A nanobody against a bacterial DinB family protein

The site on this bacterial DinB family protein poses a problem of mixed chemistry. Its helices and loops set hydrophobic side chains among histidines and charged groups, so a binder must cover nonpolar surface while leaving polar neighbors with partners or access to water. All structures here are models, and every effect on binding is predicted from them rather than measured.

Target sequence: MENAFLSDISEILHRDVEALMNEVHLISEENLWKSHPGIINSAGTIAYHLCGNLRYFIGEVLGNDGYVRDKIKEFEPQYFTKEILIQEIRDTQLSVRNALMKITPQQLLNPMPDTPPQHKGRSIQFFLIQLSCHLSRHTGQLNYLRRILENK

Starting nanobody: QVQLQESGGGLVQAGGSLRLSCAASRSLSTFAMMNWYRQPPGMQRELVATIYASGSTNYADSVKGRFTISRDRARNTVYLQMNSLKPEDTGVYYCNAVEITSAFGDLEEYWGQGTQVTVSS

Computed backbone of the complex, before any changes:
Amino acid sequence: MENAFLSDISEILHRDVEALMNEVHLISEENLWKSHPGIINSAGTIAYHLCGNLRYFIGEVLGNDGYVRDKIKEFEPQYFTKEILIQEIRDTQLSVRNALMKITPQQLLNPMPDTPPQHKGRSIQFFLIQLSCHLSRHTGQLNYLRRILENK
Amino acid sequence: QVQLQESGGGLVQAGGSLRLSCAASRSLSTFAMMNWYRQPPGMQRELVATIYASGSTNYADSVKGRFTISRDRARNTVYLQMNSLKPEDTGVYYCNAVEITSAFGDLEEYWGQGTQVTVSS
């Protein structure tokens, strides 16, 4: 029997990774890694960080797919082309999909194995909700940053 | 708690040079990046230069080729070497450090008190 939460969170994460990919399609190569006054992260950095975040917590921690995260590298301009960054996002989407397919409904209430201190003891279900919120929030930040940069 | 203390500001003639220092109360290795900002008189604070954990650097277009950001990890100090100074470089220069505070990548910023740089014609 299909679990409604797993079905819903899988759909939401897929939708919002697609939204992230679309934002990267829309931003120009010139602006992808450009600094903007008052904003710490470039659009490219936001996107790459979201890839590392999802691949680590869902792909590796929940799915054991072997992803090795370099969080420091996520917050430096990588100067990837749009094409390379879009491929990173596609790889992220596949990693998330494959990992979520392995999760059983019984596992959702188990504690998340590797958690930040502020979320210690929280269930896998809680963490999946938090990751979807994090993805949506940063994609919204990227949308506004793109609008600012493309109008100047 | 992180304390950042700038020094090295002052009055200099156009074409001259200054070297700003920012001493951190914590190891530089704990920060994802460190920045120099400046606030010209009557204007908003603007980013001038960045040094990332890797040692990579980035500069505002208005200072490229004239300013160099560097660090001394043993002294927990970041520098801004400012050459070929112009009157428009006048302002208060601030040191800023950025720490990653969560696995989700939340950031916390720390600011120094600022040091005045005045470039006379």

Numbering runs sequentially along each chain, without an antibody scheme. The binder's CDR1 reaches target I40, its CDR2 meets the loop bearing E76, P77 and Y79, and its CDR3 extends to the helices around H49 and H134. Mutations are always in the binder, and each mutant is compared with the reference, the best design so far.

The mutations N58G and A103S would seem to leave predicted affinity about where it was. In CDR2, glycine gives up the hydrogen bond to target Y79. In CDR3, serine keeps alanine's contacts with target F57 and R69 and adds a backbone hydrogen bond to N53. The changes may offset each other, or both may matter little. The reference stands.

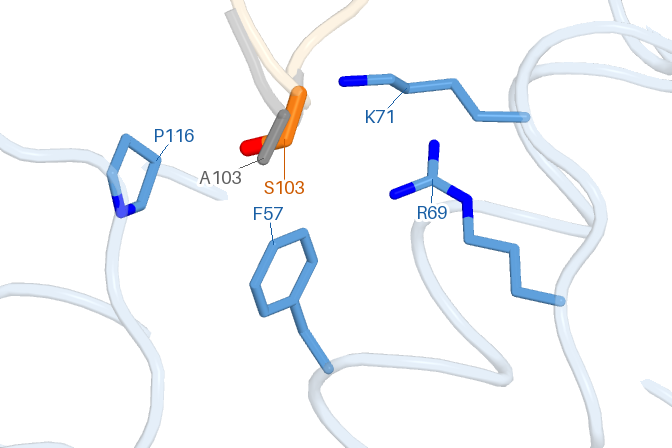
A103S near target F57, R69, K71 and P116, with the old side chain gray, the new one orange and target residues blue. These views use one predicted model apiece and draw its polar contacts as dashes; the text follows the consensus of the predictions, so the two can differ.

Against the reference, S102E with E109Y lowers predicted affinity. In CDR3, S102 only grazed target K71 and Q118, while E109 lay against I40. The mutant cannot be placed reliably, so the effects of moving a negative charge and adding a ring remain unresolved.

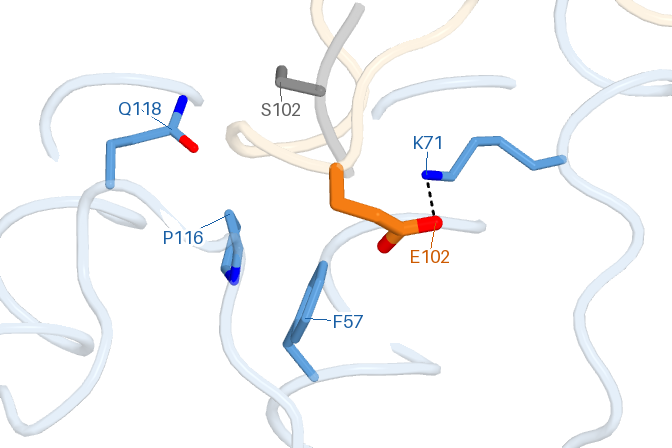
S102E near target F57, K71, P116 and Q118.

The binder with I100Y and G105L in CDR3 is predicted to be comparable to the reference, which is retained. Tyrosine keeps contact with target F75 and trades K71 for a hydrogen bond to N41. Leucine rests against target H49, F75 and H138, where glycine made little contact. However, backbone hydrogen bonds vanish from binder S54 to target E76 and from binder F104 to target H49 and H134. The added bulk may gain surface at the cost of backbone fit.

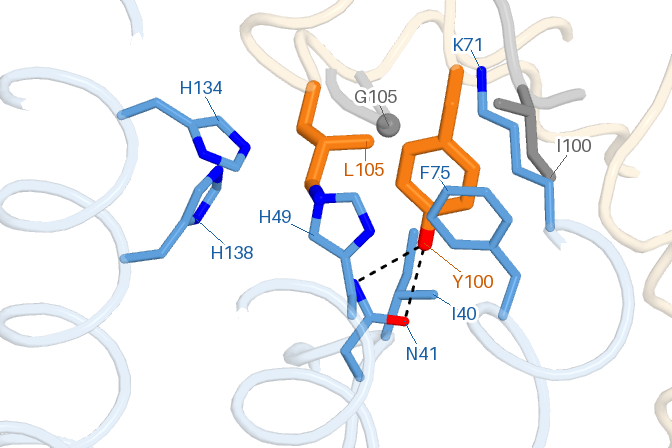
G105L and I100Y among target I40, N41, H49, K71, F75, H134 and H138.

Bearing Y52V and D106F, the binder is predicted to bind far less strongly. Y52 in CDR2 covered target E76 and P77, and D106 in CDR3 formed a salt bridge with R137. No dependable complex emerges, but valine has less reach than tyrosine and phenylalanine cannot pair with a charge, so either could be responsible.

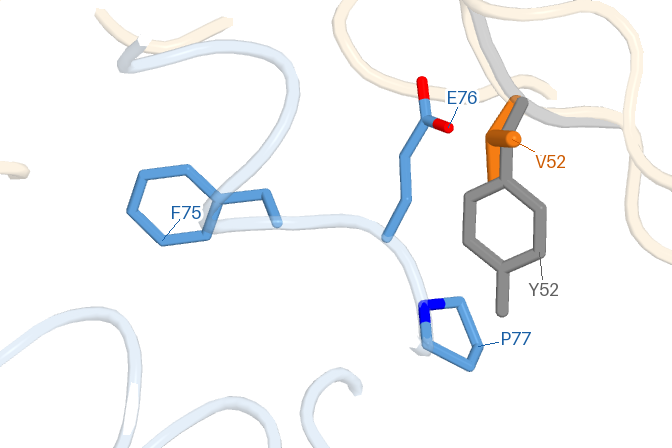
Y52V, laid onto the earlier design's pose, near target F75, E76 and P77.

It appears that M33V with A53I leaves predicted affinity far lower. M33 in CDR1 touched target I40, while A53 in CDR2 just brushed I72 and E76. Valine may fall short or isoleucine may crowd its neighbors, although the mutant's placement is too uncertain to tell.

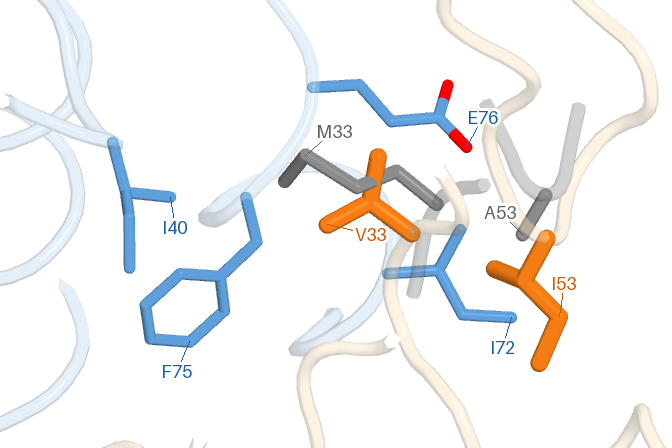
A53I and M33V near target I40, I72, F75 and E76.

Relative to the reference, A32P with A103S raises predicted affinity. In CDR1, proline meets target F75 where alanine had no steady contact, and its ring may also stiffen the loop. Serine here only skims target P116, without alanine's contacts to F57 and R69. Since A103S brought no net gain alongside N58G, proline is a plausible contributor, though it is never tested alone. This mutant becomes the reference.

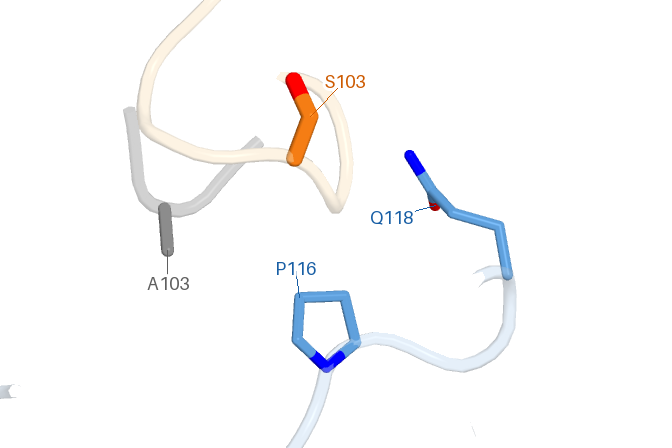
A103S near target P116 and Q118, with the old binder laid onto the new pose.

With S102D and L107I in CDR3, the binder is expected to roughly match the new reference. Aspartate trades a glancing contact with target Q118 for packing against P116, and isoleucine adds I40 to leucine's contact with F75. Binder M33 also reaches target F75, and binder D106 hydrogen-bonds to H138. These extra contacts bring no clear advantage, and neither mutation is kept.

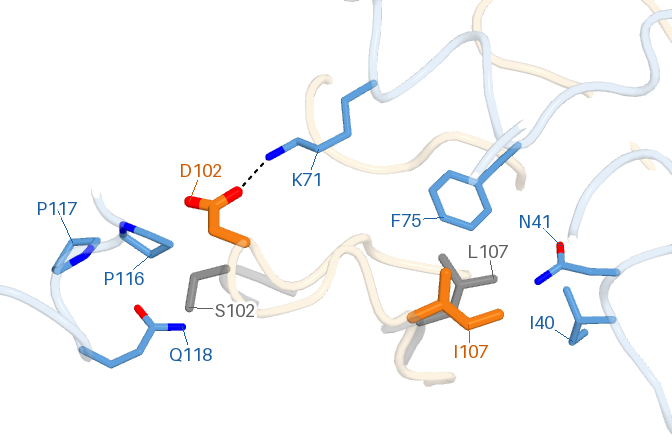
L107I and S102D near target I40, N41, K71, F75, P116, P117 and Q118.

Carrying F104W and L107I, the binder is predicted to bind less strongly. F104 in CDR3 sat among target F57, F127, Q130, L131 and H134, with its backbone hydrogen-bonded to H49 and H134. Tryptophan keeps most of this, losing F57 and gaining packing and a hydrogen bond with H119. Isoleucine shifts from target F75 to I40. The larger ring may fit less well, but the shift could also contribute.

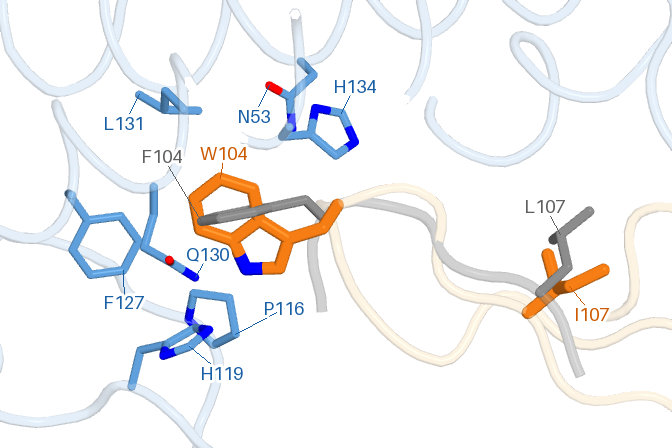
F104W and L107I, with target N53, P116, H119, F127, Q130, L131 and H134.

Y52K with L107N would seem to leave predicted affinity far lower, and yields no trustworthy pose. Lysine could in principle pair with target E76, but lacks the flat ring that lay against E76 and P77. Asparagine puts a polar amide where leucine met target F75. Lost nonpolar contact is a plausible cost of both.

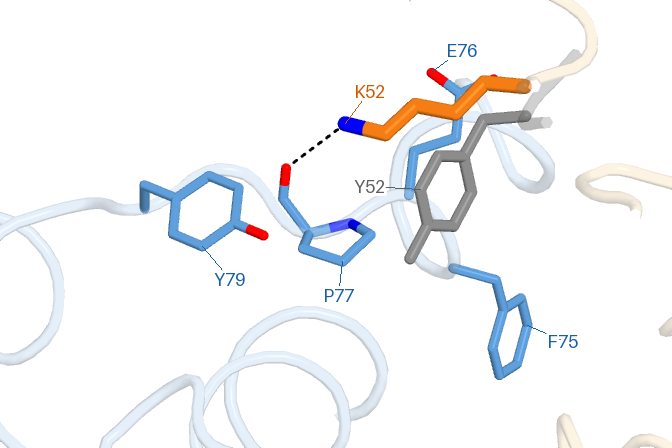
Y52K beside target F75, E76, P77 and Y79.

With the reference as the baseline, Y52N and F104Q sharply lower predicted affinity. Amides replace the rings that met target P77 and the pocket around F127 and L131. The complex cannot be modeled with confidence, perhaps because these smaller, polar groups cover such surfaces poorly.

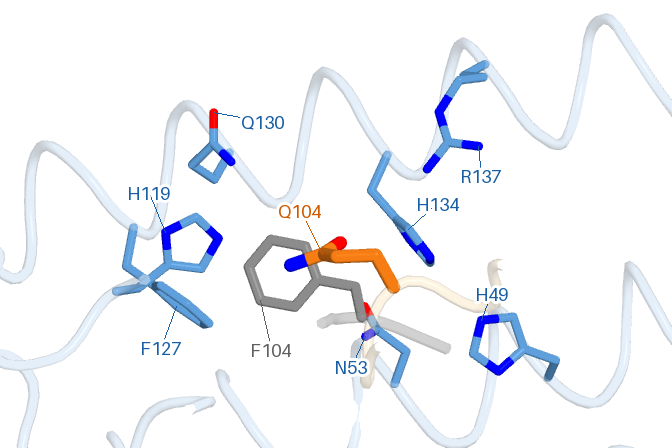
F104Q among target H49, N53, H119, F127, Q130, H134 and R137.

The binder with F104H and L107G is a far weaker predicted binder than the reference. Histidine offers target F127 and L131 a smaller, more polar ring, and glycine removes the side chain that touched F75. Either could loosen CDR3, but no reliable placement shows how.

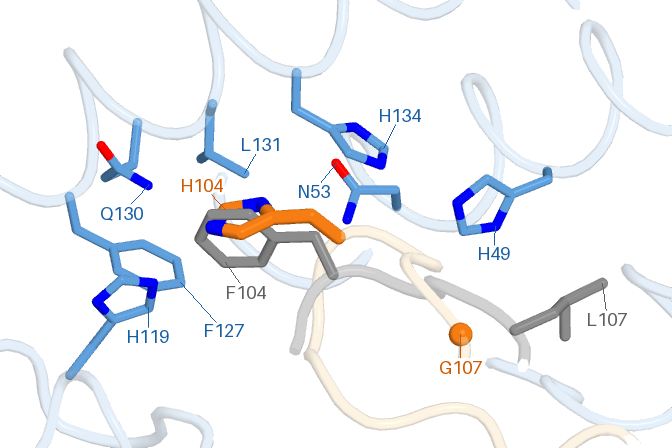
F104H and L107G, with target H49, N53, H119, F127, Q130, L131 and H134.

Bearing N58W and L107I, the binder is expected to bind less strongly. Asparagine only grazed target Y79 in this reference, and tryptophan does little more, brushing S35 and Y79. Isoleucine again exchanges target F75 for I40, while binder F104 loses target F57 and Q130. Because L107I was tolerated alongside S102D, its effect may depend on the accompanying mutation.

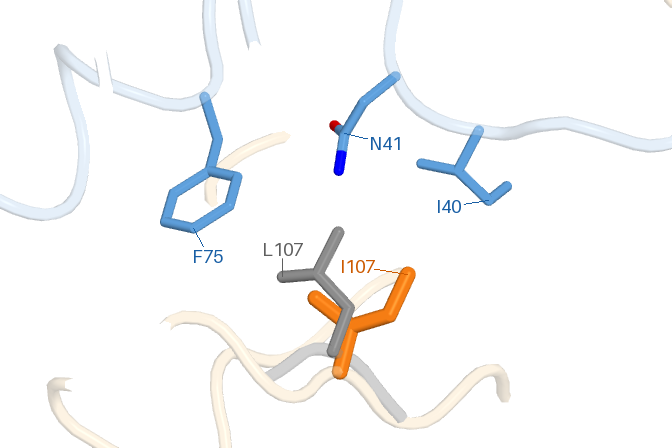
L107I near target I40, N41 and F75.

It would seem that S54Y with I100L leaves predicted affinity higher. In CDR2, serine hydrogen-bonded to target E76; tyrosine holds E76 through its backbone, lies along K73 and hydrogen-bonds to D70. A ring tipped with a hydroxyl suits a lysine's hydrocarbon stem next to a carboxylate. Leucine keeps isoleucine's contacts with target K71, I72 and F75, while binder P32 gains I72 and binder S103 hydrogen-bonds to K71. The mutations share the credit, and both enter the reference.

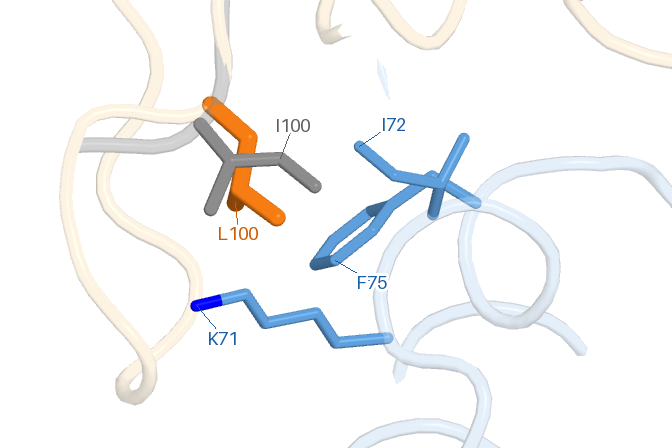
I100L against target K71, I72 and F75.

Compared with this reference, V98I and F104R greatly lower predicted affinity. V98 in CDR3 had only marginal contact with target I40, whereas F104 occupied the pocket by F127 and L131. Burying arginine's charge there would probably be costly, though the mutant's pose is unresolved.

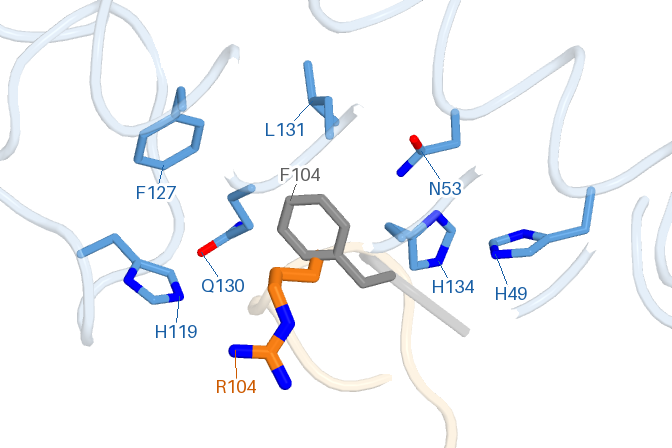
F104R among target H49, N53, H119, F127, Q130, L131 and H134.

The binder with Y52F and F104R is predicted to be far weaker than the reference, and again cannot be placed securely. Phenylalanine retains a ring that could meet target E76 and P77. The recurring arginine is the likelier cause, so the value of the tyrosine hydroxyl stays unknown.

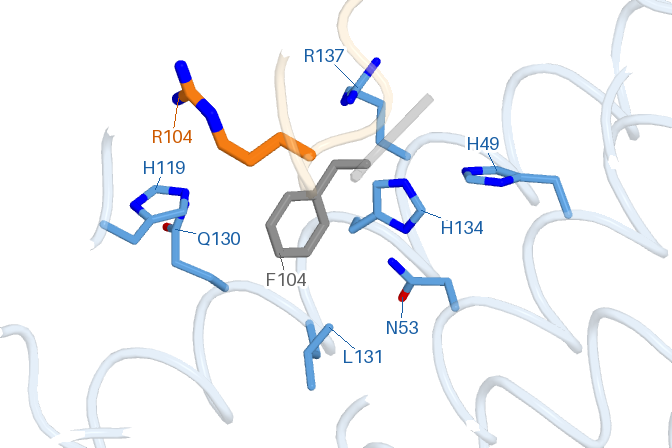
F104R near target H49, N53, H119, Q130, L131, H134 and R137.

Carrying Y52L and S103D, the binder is predicted to bind far less strongly, with no settled pose. Leucine removes the ring from target E76 and P77. In the current reference, S103 touches target F57 and hydrogen-bonds to K71 and, through its backbone, to N53 and R69. Aspartate might suit the basic neighbors yet be hard to accommodate beside F57.

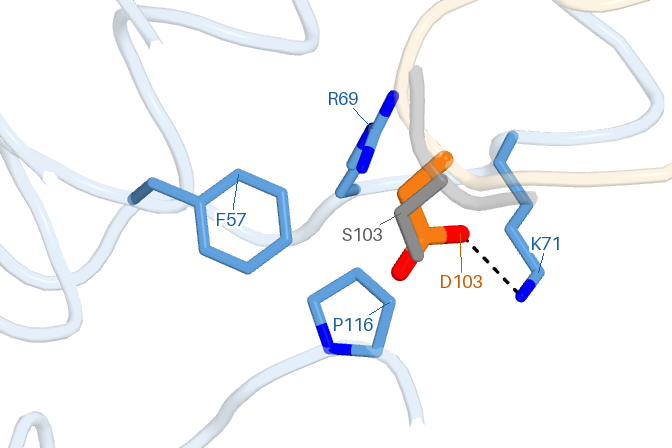
S103D near target F57, R69, K71 and P116.

Y54T with F104H appears to leave predicted affinity far lower. Threonine touches and hydrogen-bonds to target E76 but loses D70 and K73. Histidine keeps the backbone bonds to target H49 and H134 and adds a hydrogen bond to N53, yet packs only against F127, losing Q130, L131 and H134. Polar bonds apparently fail to make up for the lost packing.

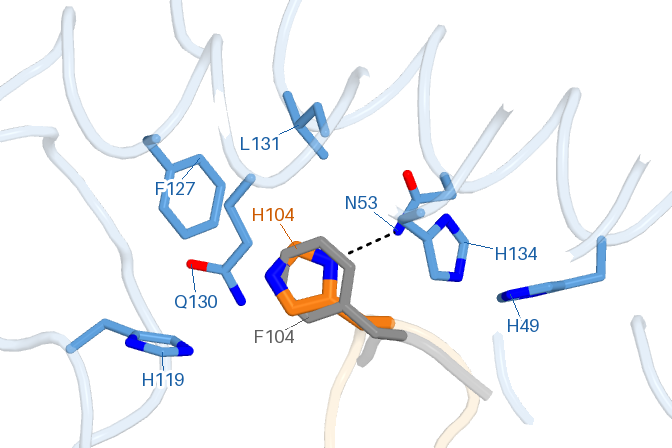
F104H among target H49, N53, H119, F127, Q130, L131 and H134.

The best design overall carries A32P, S54Y, I100L and A103S. It is predicted to bind far better than the starting nanobody, and its modeled interface is moderately confident.

Final nanobody: QVQLQESGGGLVQAGGSLRLSCAASRSLSTFPMMNWYRQPPGMQRELVATIYAYGSTNYADSVKGRFTISRDRARNTVYLQMNSLKPEDTGVYYCNAVELTSSFGDLEEYWGQGTQVTVSS

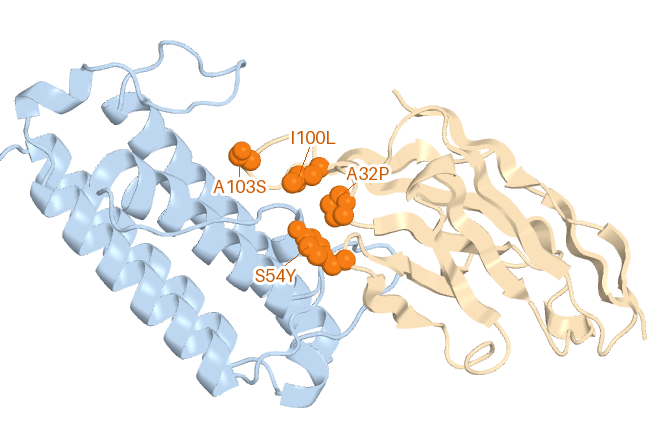
The final complex, with the target pale blue, the binder pale orange and side chains that differ from the start as orange spheres.

For this target, the predictions favor aromatic anchors supported by hydrogen bonds. They favor phenylalanine at binder 104, against target F127 and L131 with its backbone bonded to H49 and H134, and tyrosines at binder 52, over E76 and P77, and 54, reaching D70 and K73. Nonpolar P32 and L100 cover target I72 and F75, M33 and L107 meet I40, and a small serine at 103 fits between F57 and nearby polar groups. Since mutations came in pairs, individual assignments remain inferences. The predictions argue against polar, charged or larger residues at 104, removing the ring at 52, and glycine or asparagine at 107, and they give no reason to add bulk that displaces backbone hydrogen bonds.